This design is a nanobody, a single-domain antibody fragment, aimed at a metallophosphoesterase from Paenibacillus. The target belongs to a broad family of metal-dependent enzymes that cleave phosphoester bonds, and the chain used here may be one domain of the full protein.

Target sequence: MKRTIMISDIHGCIDQLNQMLHCIKFNSIDDQLILLGDYVDRGPNSKAVVDKVIELVSMHNAIALRGNHDQRLVDLINNDSALIRSKFIEHGGIQTLQSYCDINNMNNEISDEILNQAKDTIKTFLVIT

Starting nanobody sequence: QVQLQESGGGVVGPGGSLRLACAFSGRTSGILLAAWFRQTPGEERDFVAAIQFDNGRLSYGDFVEGRFTITRDNAKNTVNLQMNFLKPEDTADYYCAAVLRGDDGTKKLYWGQGTQVTVSS

Predicted structure:
């Protein structure tokens, strides 16, 4: 028996995502997973969620859509401007940056080092969404 | 709200072909993905094929085995499923589905009413 499973608005909640997949006994052979976007921002570990989404698409035949929060991250990486930074922070993006860097004190500042650390992952994410 | 209408179902012999169409009407802006599913009585809907609207990525259920092709026709505002080399196991009601971004930013799933495909042995 095959199921179609749609998940939206994960927002960095990697533990909740993993627990949900475990509880429903997700089976990539029998199930079609469709991820509806908004994987980043607000929650504690956006990097882990993006990495998991890439894995689910690449190895488990998932379909992943790009949400508005995800697009703001892509825009920040590709075209860093004051306006893009401002909108990114306004919508909960500081937690996303924290997940990509070992930074003890983020004062709503975005650095080239943080953006570089996310760059290869976001390039892959862009292709698969 | 968006409306989805399937057409093209019918009866064919084994090895035959059918082409299903899903026409979108009403509020059609913001479609993120269109898909085909199928259902036999007493079972859950099986995923057949999907096309993502923003990047053109195609996905197919394992049982398709290269026999079906999903395409999008922007001029006719349809998504089509070409089904070749049909088997009796392909007999089912085929449903079109679409995921749209709503006015409030949420994603919503919409279904058509279905079209019957019968492959007689």
């Amino acid at each position: 028996m095959k199921r179609t499973i749609m998940i939206s608005d994960i927002h960095g909640c990697i533990d909740q995502l993993n627990q949900m997949l475990h509880c429903i006994k997700f089976n990539s052979i029998d199930d079609q997973l469709i991820l509806l976007g908004d994987y980043v921002d607000r929650g504690p570990n956006s990097k882990a969620v993006v990495d998991k989404v890439i894995e689910l698409v690449s190895m488990h035949n998932a379909i992943a859509l790009r949400g508005n929060h995800d697009q703001r991250l892509v825009d920040l990486i590709n075209n860093d401007s004051a306006l893009i930074r401002s909108k990114f922070i306004e919508h909960g993006g500081i937690q996303t940056l924290q997940s990509y860097c070992d930074i003890n004190n983020m004062n709503n500042e975005i650095s080239d080092e943080i953006l570089n650390q996310a760059k290869d992952t976001i390039k892959t994410f862009l292709v698969i969404t | 709200q968006v409306q989805l209408q399937e057409s093209g179902g019918g009866v064919v012999g084994p090895g035959g072909s059918l082409r299903l169409a899903c026409a979108f009407s009403g509020r059609t802006s913001g479609i993120l993905l269109a898909a085909w599913f199928r259902q036999t009585p007493g079972e859950e809907r099986d995923f057949v094929a999907a096309i993502q609207f923003d990047n053109g990525r195609l996905s197919y259920g394992d049982f398709v085995e290269g026999r079906f092709t999903i395409t999008r026709d922007n001029a006719k505002n349809t998504v089509n499923l070409q089904m070749n080399f049909l088997k009796p196991e392909d007999t089912a009601d085929y449903y079109c589905a679409a995921v749209l971004r709503g006015d409030d930013g949420t994603k919503k799933l919409y279904w058509g009413q279905g079209t019957q495909v019968t492959v007689s042995s």

Numbering runs sequentially along each chain, so the nanobody positions do not follow a standard antibody scheme. All structures here are computed models, and whether a change helps or hurts binding is likewise a computational prediction that no measurement has confirmed.

In the starting model, the nanobody sits over a greasy strand region of the target and reaches into the loops beside it. From CDR1, binder Leu32 and Leu33 rest against target Leu65. From the framework, binder Phe37 meets target Thr4, and binder Phe47 covers target Gln32 and Ile63. In CDR2, binder Gln52 lies over target Ile63 and Leu65 and hydrogen-bonds to the backbone of Ala64, binder Asn55 hydrogen-bonds to the backbone of Thr129, and binder Ser59 touches Ile63. CDR3 supplies the rest: binder Val99 and Lys107 lie against target Leu36, Lys107 also forms a salt bridge with Asp38, Arg101 hydrogen-bonds to the backbone of Arg66, and Leu109 covers Met6.

Each step below makes one substitution in the parent sequence, meaning the best design so far, and compares the result with that parent.

### Step 1: S59A

The substitution S59A likely disfavors complex formation, so the parent sequence stays as it is. Binder Ser59, in CDR2, sits against target Ile63. With Ala59 the model no longer places the complex reliably, so no new contacts can be read. The change removes only a small hydroxyl group, and alanine could still touch an isoleucine. The known contacts therefore do not explain the loss.

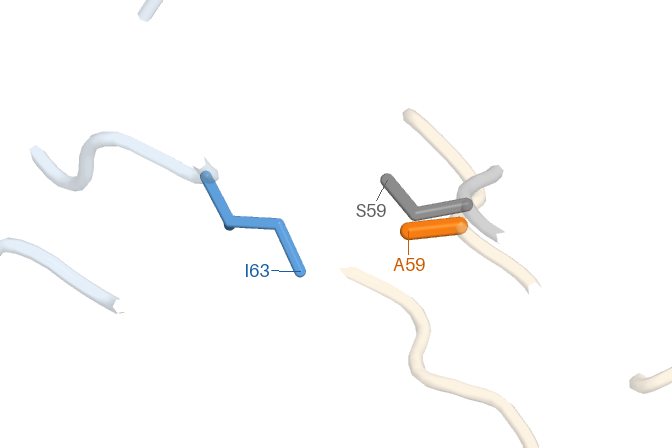
Close-up of S59A beside target Ile63, with the old side chain in gray, the new one in orange and the target's residues in blue. Here and below, any dashes link polar atoms that lie close in one sampled model; the text counts only contacts that most of the models share.

### Step 2: V99E

The predicted binding call for V99E against the target is a loss, and the parent sequence is kept. Binder Val99, in CDR3, rests on target Leu36, one greasy side chain against another. Glu99 yields no dependable pose. A likely reason is that glutamate brings a negative charge to a spot where the neighboring target surface is nonpolar and offers it nothing in return.

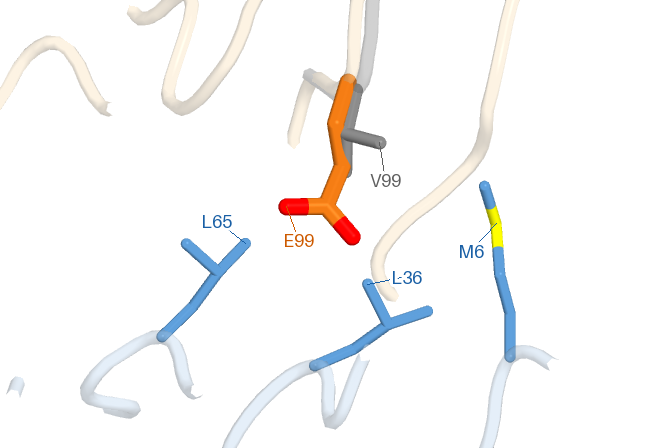
Close-up of V99E, laid onto the earlier design's pose, with target Met6, Leu36 and Leu65.

### Step 3: Q52L

The interface with the target after Q52L is plausibly less stable, and the parent sequence does not change. Binder Gln52, in CDR2, does two jobs: it lies over target Ile63 and Leu65, and it hydrogen-bonds to the backbone of Ala64. Leucine is similar in size and suits the first job, but it cannot do the second. Losing that hydrogen bond may be the cost, although the Leu52 model is too uncertain to show it.

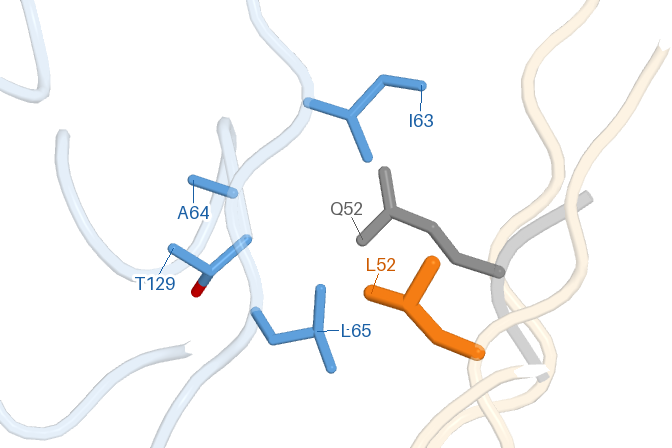
Close-up of Q52L with target Ile63, Ala64, Leu65 and Thr129.

### Step 4: R101E

R101E likely disfavors complex formation, so the parent sequence carries on without it. Binder Arg101, in CDR3, hydrogen-bonds to the backbone of target Arg66. Glu101 reverses the charge, and the model finds no trustworthy pose. Charge alone does not account for this, since a glutamate near target Arg66 might be expected to attract it. The contacts leave the result unexplained.

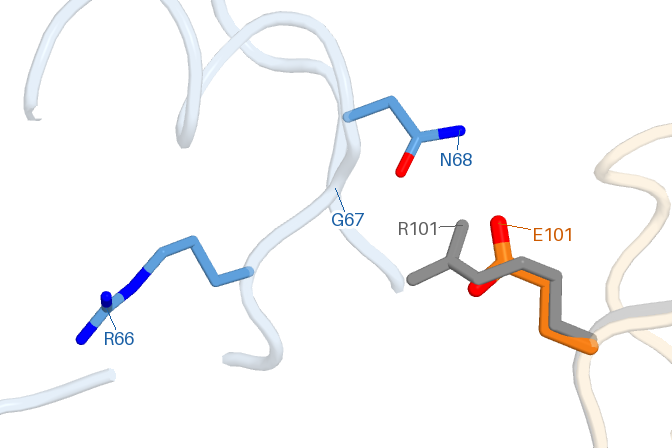
Close-up of R101E, laid onto the earlier design's pose, with target Arg66, Gly67 and Asn68.

### Step 5: N55D

For N55D, the predicted binding call against the target is a loss, and the parent sequence stands. Binder Asn55, in CDR2, hydrogen-bonds to the backbone of target Thr129. Aspartate is almost the same size, but it swaps the neutral amide for a negative charge. The pose with Asp55 is not reliable. The inference is that this site depends on the amide itself, not just on a side chain of the right size.

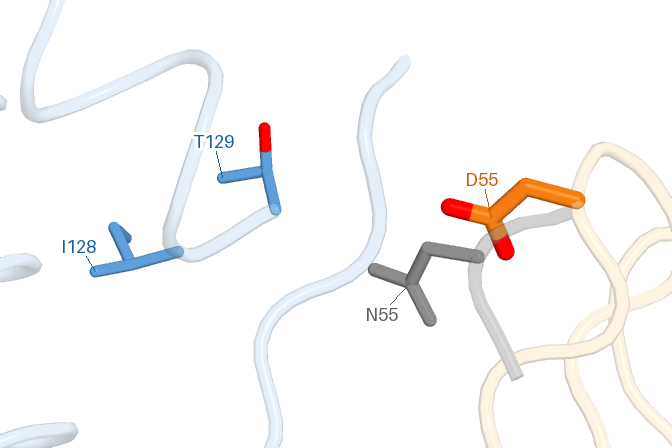
Close-up of N55D with target Ile128 and Thr129.

### Step 6: L33F

After L33F, the interface with the target is plausibly less stable, and the substitution is not carried forward. Binder Leu33, in CDR1, lies against target Leu65. Phenylalanine keeps the greasy character but is bulkier, and the model cannot settle on a pose. Since polarity barely changes, size is the more likely problem.

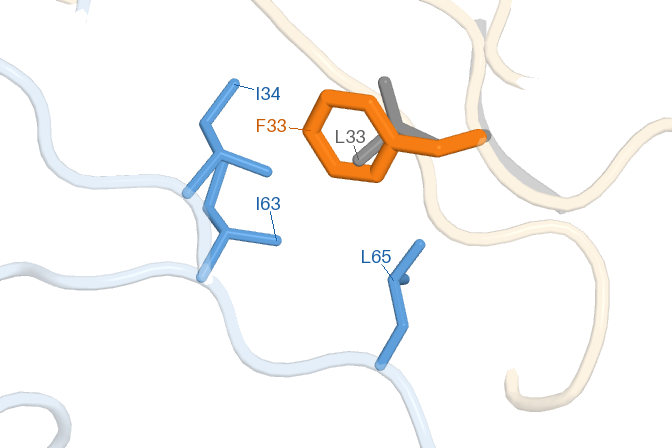
Close-up of L33F, laid onto the earlier design's pose, with target Ile34, Ile63 and Leu65.

### Step 7: L109F

L109F likely favors complex formation, and it joins the parent sequence. Binder position 109, in CDR3, covers target Met6 both before and after the change, so the list of contacts looks the same. What differs is the side chain: phenylalanine is larger and aromatic, and it may cover the methionine more fully than leucine does.

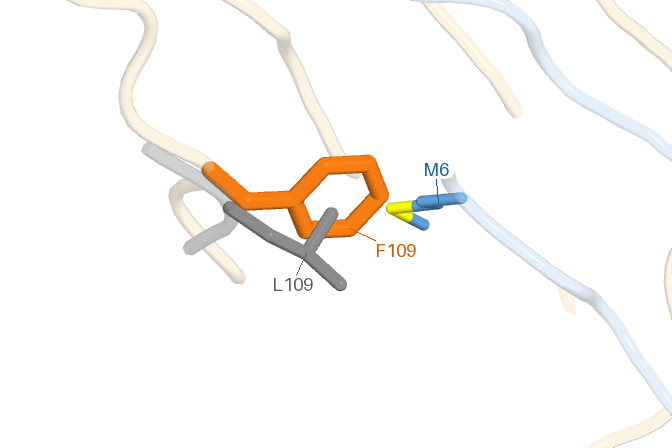
Close-up of L109F with target Met6.

### Step 8: R101L

The predicted binding call for R101L against the target is a large loss, so the parent sequence keeps its arginine. In this parent, binder Arg101 only grazes target Arg66 and Asn68. Leu101 gives no reliable pose. Such light contacts do not explain so large a drop, and it is better to leave the cause open than to invent one.

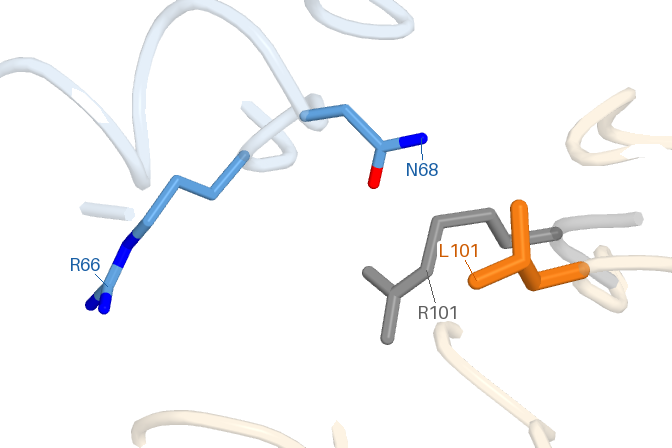
Close-up of R101L, laid onto the earlier design's pose, with target Arg66 and Asn68.

### Step 9: L33Y

The interface with the target after L33Y is plausibly far less stable, and the parent sequence remains unchanged. Binder Leu33 now touches target Ile34 as well as Leu65. Tyrosine is bulkier, like the phenylalanine of step 6, and adds a polar hydroxyl. Again no dependable pose emerges. Both results fit the idea that there is little spare room here among the target's nonpolar side chains.

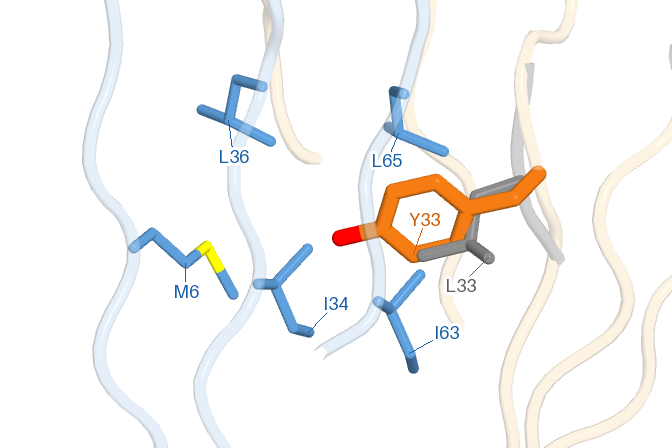
Close-up of L33Y, laid onto the earlier design's pose, with target Met6, Ile34, Leu36, Ile63 and Leu65.

### Step 10: D54R

D54R likely favors complex formation, and the parent sequence now takes it in. Binder Asp54, in CDR2, has no lasting contact with the target. Arg54 hydrogen-bonds to the backbone of target Leu126 and Thr129 and lies along Arg66, even though those two arginines carry like charges. Elsewhere, binder Lys107 gains a salt bridge with target Asp9. The new hydrogen bonds plausibly outweigh the repulsion.

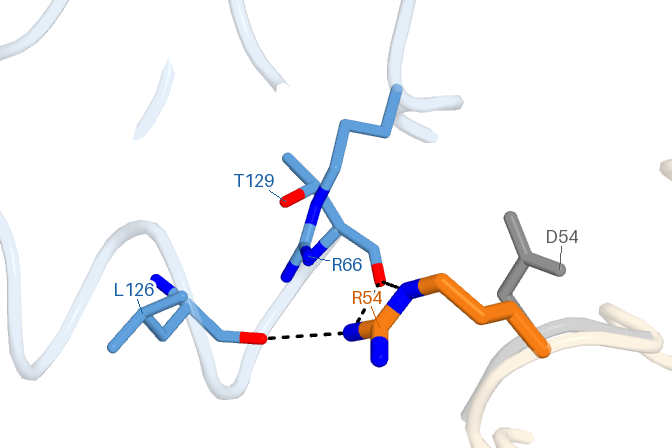
Close-up of D54R with target Arg66, Leu126 and Thr129.

### Step 11: N55W

For N55W, the predicted binding call against the target is a large loss, and the parent sequence is retained. Binder Asn55 hydrogen-bonds to the backbone of target Val127 and Thr129. Trp55 gives up both bonds and lies on target Arg66 instead. Binder Arg57 picks up a hydrogen bond to the backbone of Val127, but Leu33 loses Ile34, Gln52 loses Ile63 and Arg54 loses its packing on Arg66. A bulky ring in place of a small amide probably disturbs its neighbors.

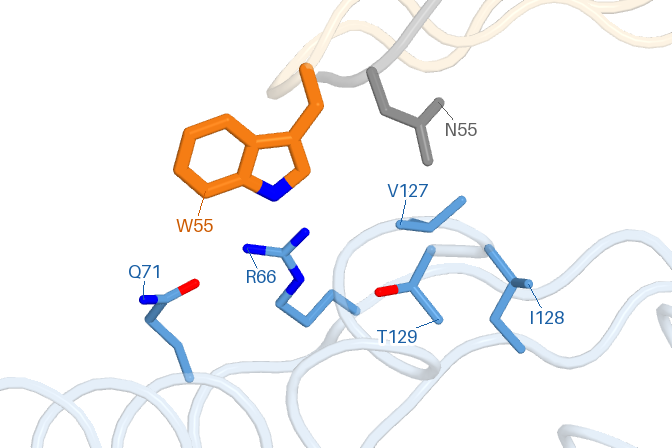
Close-up of N55W with target Arg66, Gln71, Val127, Ile128 and Thr129.

### Step 12: Q52N

After Q52N, the interface with the target is plausibly about as stable as before. With no gain to keep, the parent sequence stays the same. Binder Gln52 lies on target Ile63 and Leu65 and hydrogen-bonds to the backbone of Ala64 and Ile128. The shorter Asn52 makes only glancing contact with this region. Binder Leu32 also loses Leu65, and Arg54 loses its hydrogen bonds to Leu126 and Thr129. The contacts look poorer, so they do not explain why the prediction holds level.

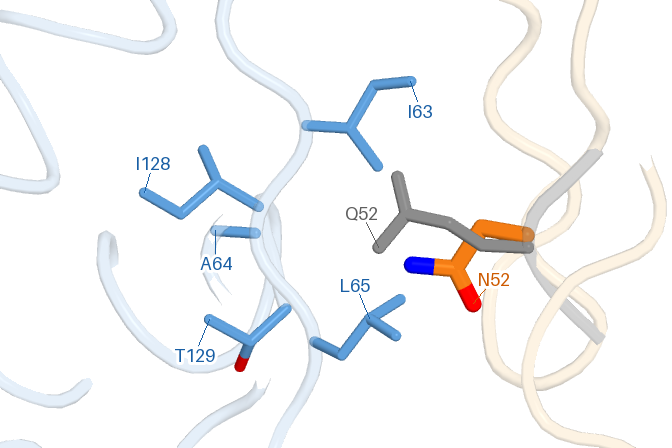
Close-up of Q52N with target Ile63, Ala64, Leu65, Ile128 and Thr129.

### Step 13: F109R

F109R likely disfavors complex formation, and strongly, so the parent sequence keeps Phe109. This binder side chain covers target Met6. Arginine puts a positive charge where an aromatic ring met a nonpolar side chain, and the model loses any reliable pose. The mismatch in polarity is a reasonable explanation.

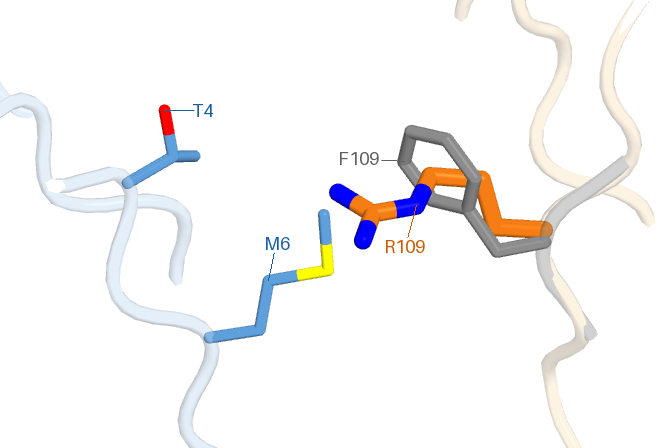
Close-up of F109R, laid onto the earlier design's pose, with target Thr4 and Met6.

### Step 14: N55K

The predicted binding call for N55K against the target is a loss, and the parent sequence is left alone. Binder Asn55's hydrogen bonds to the backbone of target Val127 and Thr129 disappear. Lys55 instead brings its positive charge close to target Arg66, and binder Arg54 loses its hydrogen bonds to Leu126 and Thr129. Lost amide bonding and added repulsion both plausibly contribute.

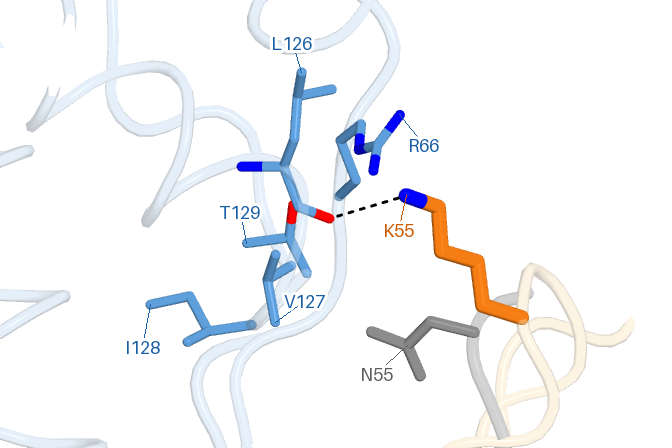
Close-up of N55K with target Arg66, Leu126, Val127, Ile128 and Thr129.

### Step 15: R101L

The interface with the target after R101L is plausibly far more stable, and the substitution enters the parent sequence. This is the change from step 8, now made in a parent that also carries Arg54. Binder Arg101 hydrogen-bonds to the backbone of target Arg66 and to Asn68, while Leu101 merely brushes both. Binder Arg54 shifts its hydrogen bonding from Leu126 and Thr129 to the backbone of Arg66. Removing one positive charge near target Arg66 may help now that Arg54 is there too, but the contacts do not settle the matter.

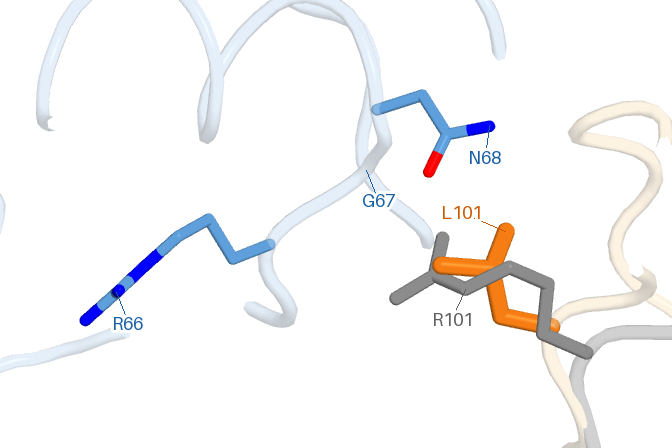
Close-up of R101L with target Arg66, Gly67 and Asn68.

### Step 16: L101D

L101D likely disfavors complex formation, so Leu101 remains in the parent sequence. Asp101 has no lasting contact with the target. The backbone of binder Tyr60 gains a hydrogen bond to target Asn61, but Leu32 loses Leu65, Val99 loses Leu36 and Arg54 loses its bond to the backbone of Arg66. As with the glutamate of step 4, an acid here does not profit from the nearby target arginine. The contacts show what is lost, but not why.

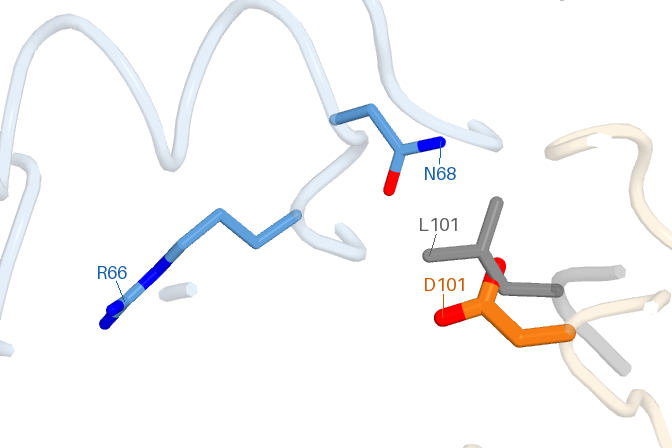
Close-up of L101D with target Arg66 and Asn68.

### Step 17: K107Y

For K107Y, the predicted binding call against the target is a large loss, and the parent sequence keeps its lysine. Binder Lys107, in CDR3, forms salt bridges with target Asp9 and Asp38, hydrogen-bonds to Ser8 and lies on Leu36. Tyr107 still touches Ser8 and Leu36 and hydrogen-bonds to the backbone of Leu36, but it has no positive charge to offer the two aspartates. Binder Leu101 gains Gly67 and Phe109 gains Leu36, while Val99 loses Leu36 and Leu65. The missing charge is the likeliest cause.

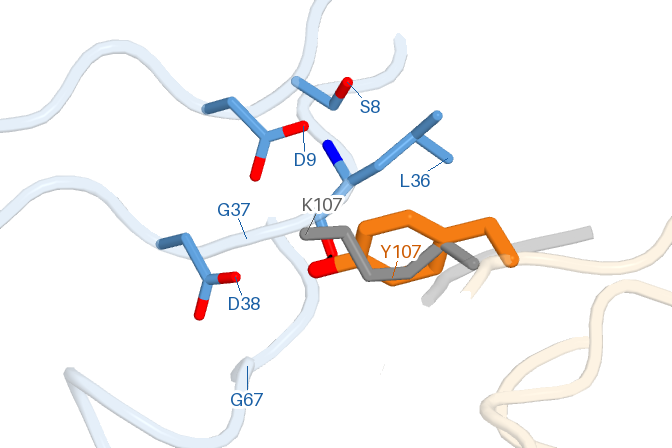
Close-up of K107Y with target Ser8, Asp9, Leu36, Gly37, Asp38 and Gly67.

### The resulting design

The best design overall is the starting sequence with D54R/R101L/L109F. It is predicted to bind far better than the start, and the model places it with confidence.

Final nanobody sequence: QVQLQESGGGVVGPGGSLRLACAFSGRTSGILLAAWFRQTPGEERDFVAAIQFRNGRLSYGDFVEGRFTITRDNAKNTVNLQMNFLKPEDTADYYCAAVLLGDDGTKKFYWGQGTQVTVSS

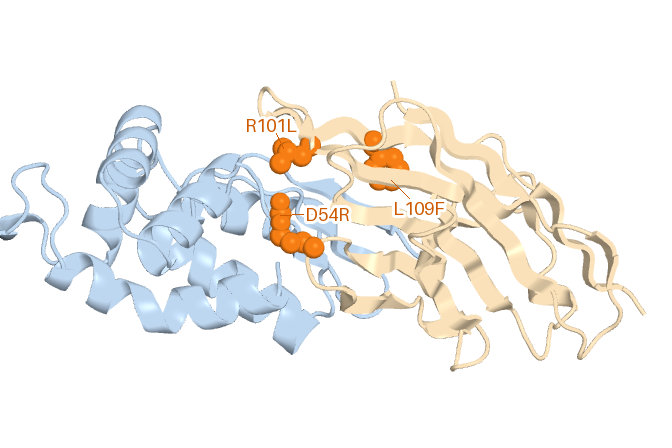
The whole final complex, with the target in pale blue, the binder in pale orange and the side chains that differ from the start shown as orange spheres.

### What this target wants from a binder

The predictions favor a nonpolar center with polar and charged contacts around it. Over target Ile34 and Leu65, they favor leucine at binder position 33 and disfavor larger aromatic rings. At 99, valine suits target Leu36 and Leu65, and glutamate does not. At 109, a phenylalanine over target Met6 is preferred to leucine, and arginine is strongly disfavored.

Around this center, the target's exposed backbone rewards side chains that can hydrogen-bond. Asn55 is the clearest case: an acid, a lysine and a tryptophan all fare worse. At 52, an amide seems to matter more than exact length, since asparagine holds level while leucine loses. Arg54 is favored over aspartate, despite sitting near target Arg66. Lys107 should keep its positive charge to face target Asp9 and Asp38.

Two positions call for caution. At 101, acids are disfavored in both parents tried, but leucine goes from a large loss to a large gain once Arg54 is present, so it is best judged together with position 54. At 59, serine is preferred to alanine for reasons the contacts do not reveal. Binder Phe37, Phe47, Arg57 and Asp62 also touch the target in the final model, but no substitution tests them, so their importance remains open.